Minibinder mutants against a cadherin domain of human Protocadherin Fat 4

The starting design is a 68-residue, three-helix minibinder that rests its second and third helices against loops on a cadherin domain of human Protocadherin Fat 4. Every structure and binding outcome described here comes from computational prediction, and none has been measured.

Target sequence: SQQVYRVNLSEEAPPGSYVSGISATDGDSGLNANLRYSIVSGNGLGWFHISEHSGLVTTGSSGGLDRELASQIVLNISARDQGVHPKVSYAQLVVTLLDVNDEKPVF

Starting design: SERRMKRMYRRMFNRIVRMLMKSKKFRALARKEARKFRRIVRNKDATAEDYAKFMRVFMRKVRRVAAQ

Computed backbone of the complex, before any changes:
Amino acid sequence: SQQVYRVNLSEEAPPGSYVSGISATDGDSGLNANLRYSIVSGNGLGWFHISEHSGLVTTGSSGGLDRELASQIVLNISARDQGVHPKVSYAQLVVTLLDVNDEKPVF
Amino acid sequence: SERRMKRMYRRMFNRIVRMLMKSKKFRALARKEARKFRRIVRNKDATAEDYAKFMRVFMRKVRRVAAQ
Repeated sequence: SQQVYRVNLSEEAPPGSYVSGISATDGDSGLNANLRYSIVSGNGLGWFHISEHSGLVTTGSSGGLDRELASQIVLNISARDQGVHPKVSYAQLVVTLLDVNDEKPVF
Repeated sequence: SERRMKRMYRRMFNRIVRMLMKSKKFRALARKEARKFRRIVRNKDATAEDYAKFMRVFMRKVRRVAAQ
């Protein structure tokens, strides 16, 4: 019952780098301006940030990506309708860190 | 407790970094890893297991540099 986003991300990505956009609709009106996004789990290493209003996921301001520490991060993300009786939808964002080829010779 | 475990890992990490900073061989690693650990410590969502995993990987990196 939840949408799954899958992205690759270089472990050398600098702070503030684009990771993914998360978009939820309620199917009735498509008014995304009333939704609030948050990461509800999976961000214990603090590598990611989500824009509350747009669902834009970026790397955090301090960096710290390290494929040896975690090669894959699964973020659980909520989108909450701000109405009188708010509804909540969930999505997963699976981020796979790519091993930059700076250690291997090129032939 | 989880809080006590986190304090233990912070103390252990800081002690190791202090020793590594005394050596030119390890100084770059120590600085880089200290910045990363500070981020985890500041993250309210970090768990004691996150600290433990960081420490395991950190020690592996130290051993790798030591072997160079």

One part of the site is uncharged. Binder I40 lies against target L45, binder D50 against target G44 and L45, and binder K53, F54 and V57 gather around target L69. From the loop between the two helices, binder N43 hydrogen-bonds to the backbone of target N43 and G44, while binder R39 reaches target S62 and G63.

The other part is acidic. Target D66 forms salt bridges with binder K36 and K61, and target E68 with binder R60 and R64. Binder E33 places its own negative charge near target D66. All edits below are to the binder, and each mutant is made from and compared with the best design so far.

1. With I40->F and R60->H, predicted affinity falls. Beforehand, I40 touches target L45 and R60 pairs with target E68, but the mutant cannot be placed reliably on the target. A rigid ring may fit poorly at position 40, and a shorter, mostly neutral histidine would probably give up the salt bridge. Their effects cannot be separated, and neither edit is kept.

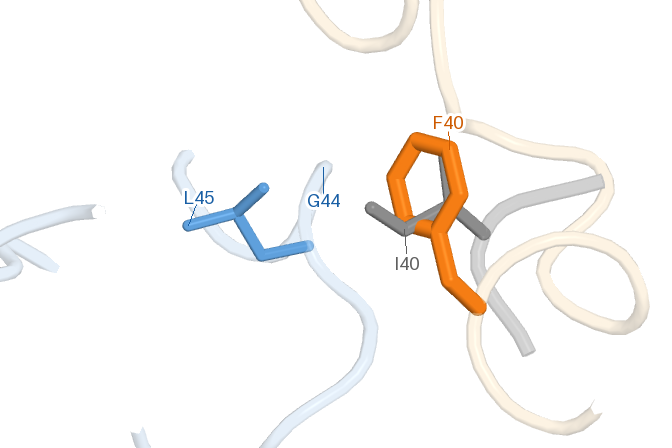
The I40->F edit beside target G44 and L45, with the old side chain in gray, the new one in orange and target residues in blue. Only one of the repeated predictions is pictured each time, with dashes for its possible hydrogen bonds; the discussion ignores those that don't recur across predictions.

2. The pair E33->M and R60->G is computed to be unfavorable. Methionine removes a like charge near target D66, while glycine removes the side chain that bridges to target E68 and tends to loosen a helix. No dependable binding arrangement emerges. Losing the arginine may outweigh any relief from repulsion, although neither edit is tested alone. Both are dropped.

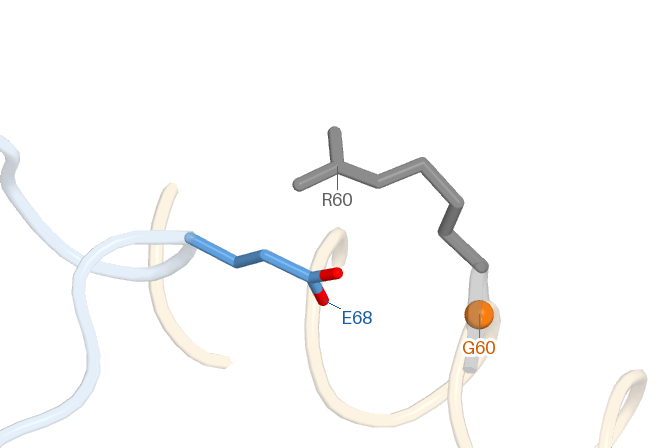
The R60->G edit beside target E68.

3. A46->L lowers predicted affinity. This binder loop alanine only grazes target G44, and with leucine the binder's placement becomes uncertain. There may be little room for a branched side chain so close to the target backbone, but no new contacts are available to confirm that. A46 stays.

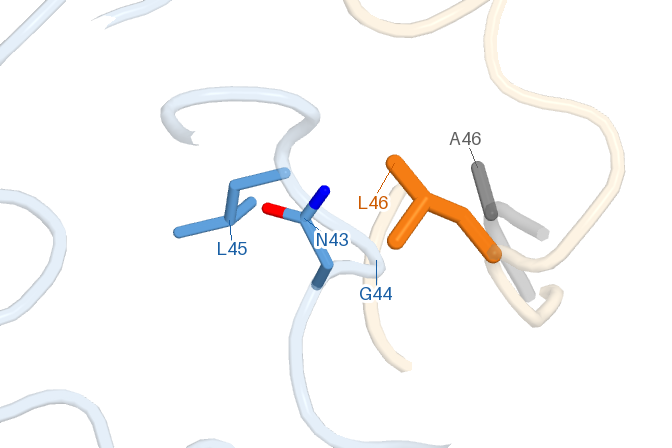
The A46->L mutant laid onto the earlier design's pose, near target N43, G44 and L45.

4. With R39->G and I40->A, predicted affinity rises. R39 had rested on target S62 and G63 and hydrogen-bonded to the G63 backbone, whereas glycine only brushes target L45 and S62. Alanine at 40 retains the contact with target L45. Elsewhere, binder F54 now reaches target L45, and binder N43 gains contact with target G46 while losing its hydrogen bond to target N43. Less bulk on helix 2 may let the binder settle differently against these loops, though this mutant cannot say which edit is responsible. Both are carried forward.

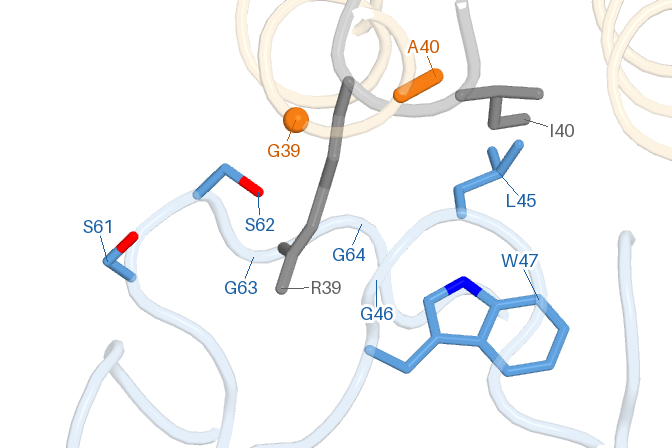
The R39->G and I40->A edits with target L45 to W47 and S61 to G64.

5. D50->I is computed to be favorable. In the best design so far, this helix 3 aspartate touches only target G44, while isoleucine extends across target G44, L45, W47 and L69. The likely benefit is that a nonpolar side chain covers this hydrophobic patch without the cost of stripping water from a carboxylate. I50 is carried forward.

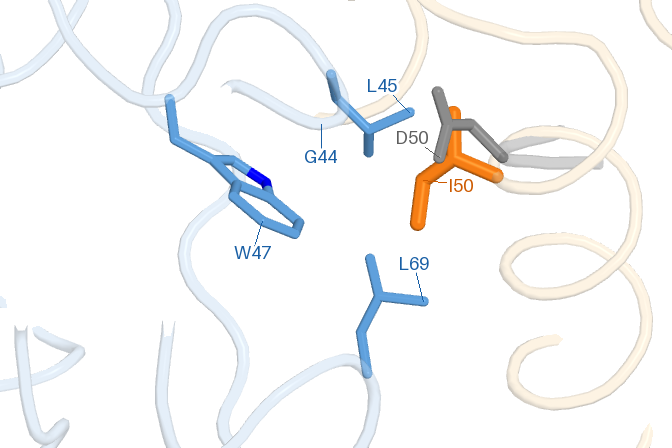
The D50->I edit among target G44, L45, W47 and L69.

6. Combining K53->I and V57->Y makes predicted affinity fall sharply. K53 had lain along target L69 and hydrogen-bonded to its backbone, and V57 had touched target E68 and L69. The mutant has no well-defined position on the target. Isoleucine's side chain cannot donate that hydrogen bond, and tyrosine may be too large for the valine's space, so either could contribute. Neither is retained.

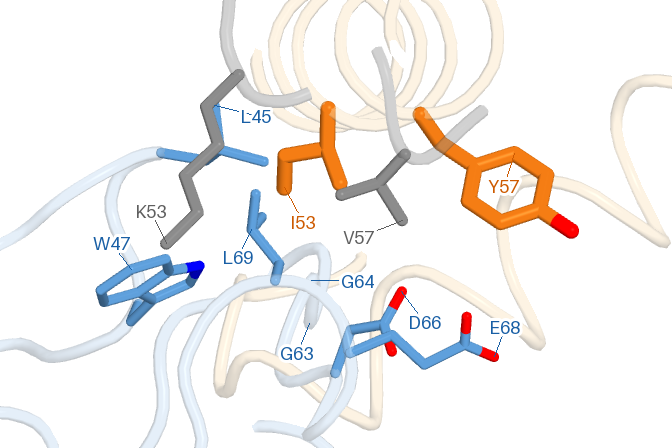
The K53->I and V57->Y mutant laid onto the earlier design's pose, with target residues including W47, D66, E68 and L69.

7. I50->A is computed to be strongly unfavorable. Where isoleucine spans target G44, L45, W47 and L69, alanine reaches only L45, and the salt bridge from binder R60 to target E68 also disappears. A methyl group seems too small to cover the patch, and the looser fit may be felt further along helix 3. I50 stays.

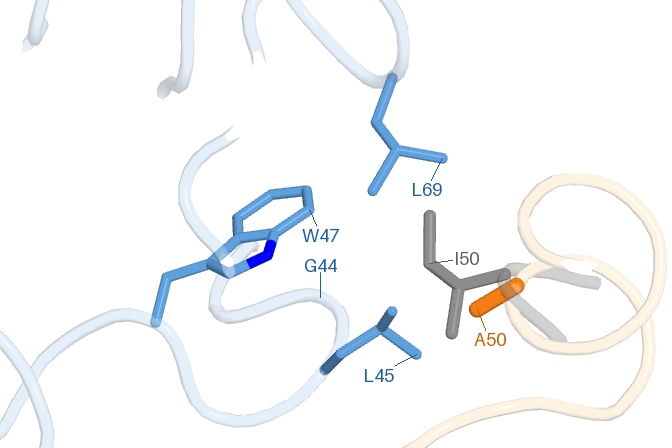
The I50->A edit among target G44, L45, W47 and L69.

8. With G39->Y and K53->W, predicted affinity falls steeply. Before the edits, the G39 backbone hydrogen-bonds to target S62, and K53 touches target L69 and bonds to its backbone. Afterwards the complex is too uncertain for contacts to be assigned. Large aromatic groups could crowd either spot, and tryptophan lacks lysine's flexible reach. Both edits are discarded.

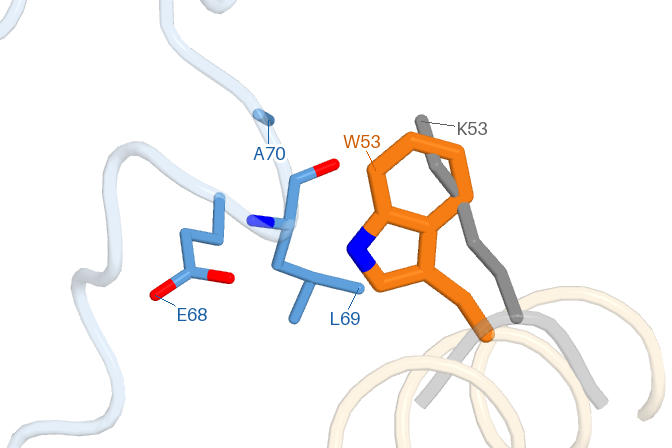
The K53->W edit, with the mutant laid onto the earlier design's pose, near target E68, L69 and A70.

9. A40->Y is computed to be unfavorable. Alanine touches target L45 and shares a backbone-to-backbone hydrogen bond with it. Tyrosine lacks that bond, but contacts target L45 and L69 and hydrogen-bonds to target W47 and the G64 backbone. Meanwhile, binder N43 loses contact with target G46, and binder F54 with target L45. The ring may make its new contacts at the expense of its neighbors' fit. The edit is not kept.

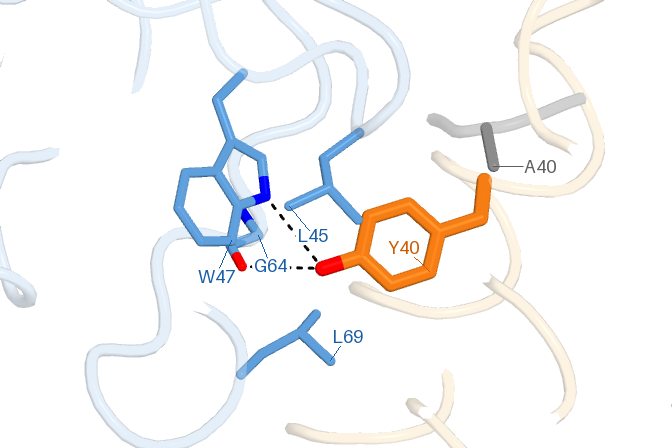
The A40->Y edit among target L45, W47, G64 and L69.

10. I50->F brings a large fall in predicted affinity. Phenylalanine meets the same target residues as isoleucine, G44, L45, W47 and L69, and the only loss is the contact between binder N43 and target G46. That hardly explains the size of the fall. Perhaps a flat, larger ring fits the patch less well than a compact branched chain. I50 stays.

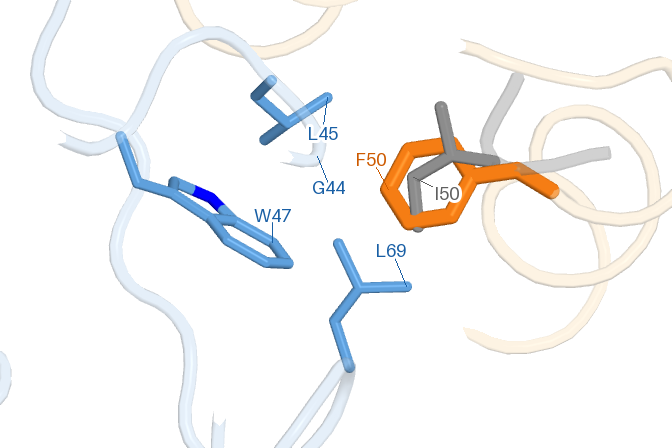
The I50->F edit among target G44, L45, W47 and L69.

11. A40->I raises predicted affinity. Isoleucine still touches target L45, although the backbone hydrogen bond to that residue is gone, as is its contact with binder F54. The contacts do not explain the gain, but a larger aliphatic side chain may bury the leucine more fully. Since this restores the starting residue, it suggests that R39->G supplied the benefit in mutant 4, with the caveat that position 50 has changed since then. I40 is carried forward with G39 and I50.

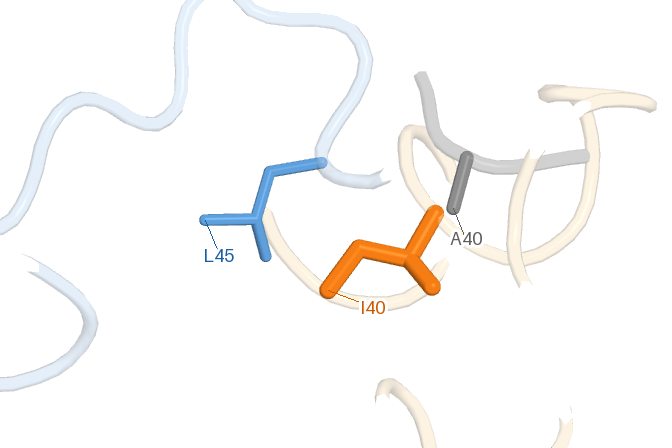
The A40->I edit beside target L45.

12. For N43->H, the computed effect is strongly unfavorable. In the best design so far, binder N43 hydrogen-bonds to the backbone of target N43 and G44 and touches target G46. With histidine, no trustworthy placement is found. A small amide suits exposed loop backbone, and a bulkier ring probably cannot reproduce its geometry. The asparagine is retained.

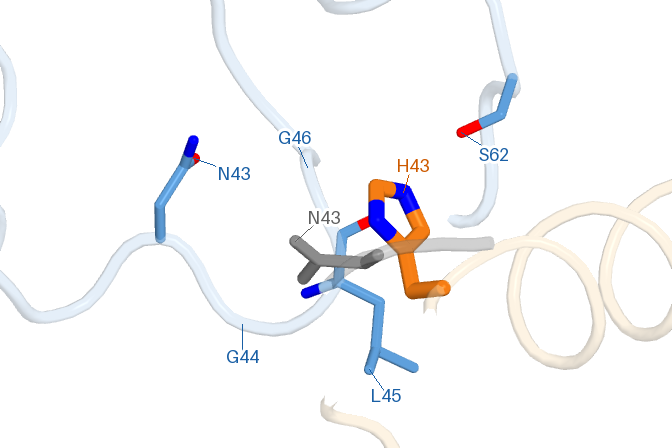
The binder's N43->H edit with target N43 to G46 and S62.

13. After K36->E, predicted affinity falls sharply. Lysine lies against target D66 and forms a salt bridge with it, whereas the mutant has no clear binding orientation. The charge reversal most likely turns attraction into repulsion, at a target aspartate that already has binder E33 nearby. K36 stays.

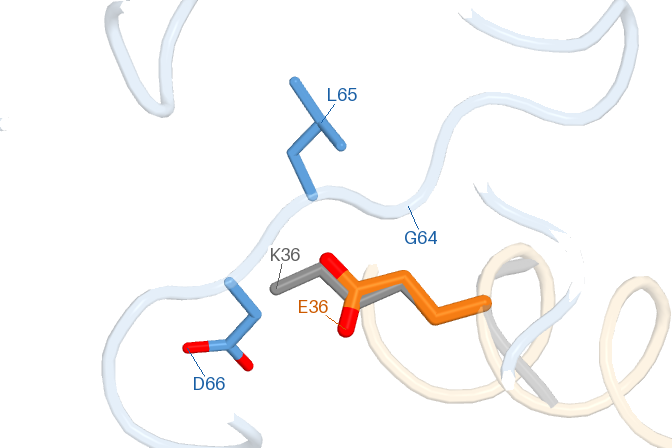
The K36->E mutant laid onto the earlier design's pose, near target G64, L65 and D66.

14. M19->Q leaves predicted affinity essentially unchanged. The position is on helix 1, and neither methionine nor glutamine makes lasting contact with the target. A polar replacement of similar size appears to be tolerated away from the interface. The best design so far keeps M19.

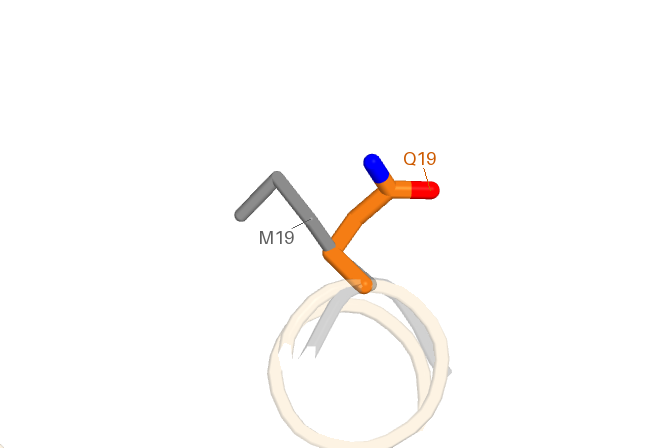
The M19->Q edit, with no target residue close enough to be drawn.

15. Together, I50->D and Q68->S are computed to be unfavorable. I50 now touches target G44 and L45, while aspartate keeps only L45. Binder position 68, at the end of the chain, has no persistent target contact in either form. Returning a charge to the hydrophobic patch is the likelier cause, in line with mutant 5, though Q68->S is not tested separately. Neither edit is kept.

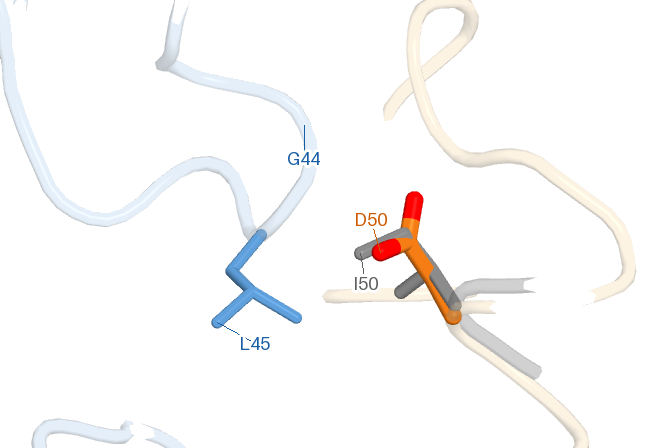
The I50->D edit beside target G44 and L45.

16. E33->K with V57->L produces a large fall in predicted affinity. E33 had been near target D66 and V57 against target E68 and L69, but the mutant's contacts cannot be read with confidence. Charge alone would argue for lysine near an aspartate. Either the longer leucine fits badly or the lysine has a cost of its own, perhaps by adding charge to an already basic helix. Both are dropped.

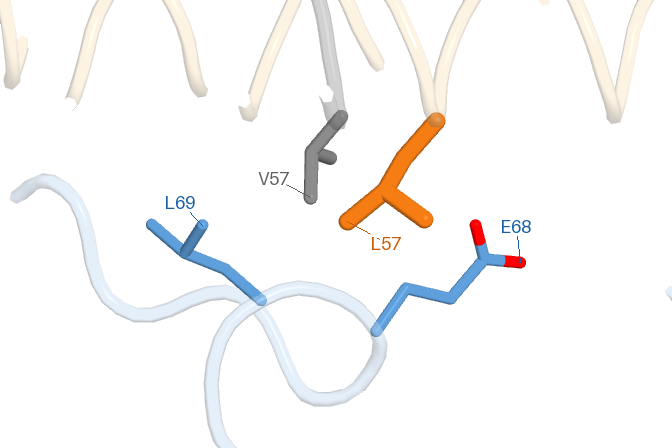
The V57->L edit beside target E68 and L69.

17. E33->K with F54->T is computed to be strongly unfavorable. The edits replace the acid near target D66 and the ring that touches target L69, and the binder again lacks a reliable placement. Small, polar threonine would probably cover the leucine poorly and may weaken the binder's own core. Because this mutant shares E33->K with the previous one, the lysine could also be responsible. Neither edit is kept.

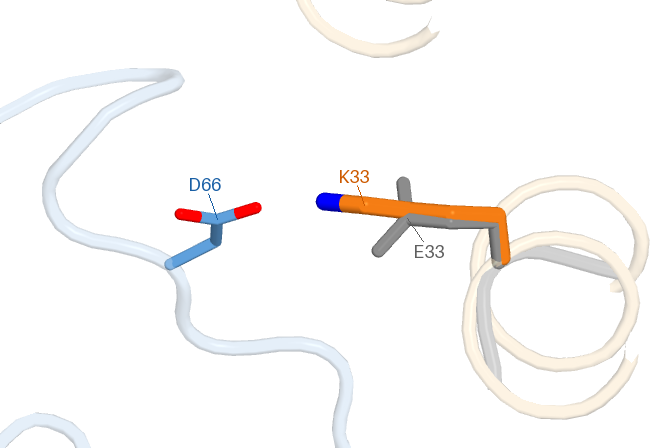
The E33->K edit, with the mutant laid onto the earlier design's pose, near target D66.

The best design overall is mutant 11, which differs from the start by R39->G and D50->I. Its predicted affinity is far higher than that of the starting design, and its interface is modelled with confidence.

Final design: SERRMKRMYRRMFNRIVRMLMKSKKFRALARKEARKFRGIVRNKDATAEIYAKFMRVFMRKVRRVAAQ

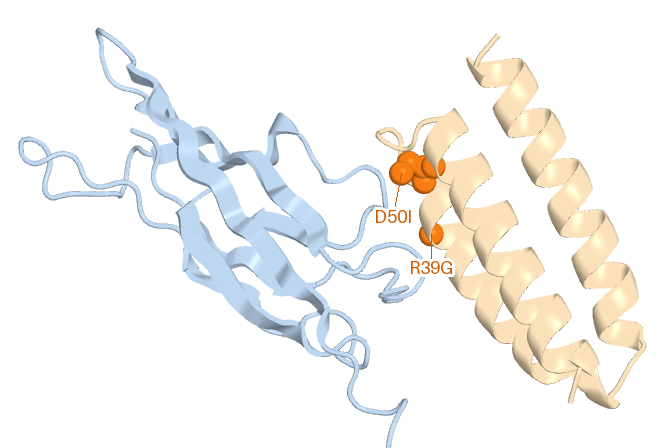
The whole final complex, with the target in pale blue, the binder in pale orange and the side chains that differ from the start as orange spheres.

Against the target's hydrophobic patch around L45 and L69, the predictions favor medium-sized aliphatic side chains. Binder position 50 is the clearest case, with isoleucine preferred to aspartate and strongly preferred to alanine or phenylalanine. At binder position 40, isoleucine is favored over alanine, and alanine over tyrosine. Beside the target's glycine-rich loops, the predictions favor asparagine at binder position 43 for backbone hydrogen bonds, a small residue at 46 and, less directly, glycine at 39.

Facing target D66 and E68, the favored design presents positive charge through K36, R60, K61 and R64, of which only K36 is tested alone. It also keeps K53, F54 and V57 around target L69, though the evidence for these comes from paired edits, and the best residue at binder position 33 remains unsettled. The predictions argue against acidic residues at 36 or 50, added bulk at loop positions 43 and 46, and aromatic rings at 40 or 50, even when a ring appears to make more contacts.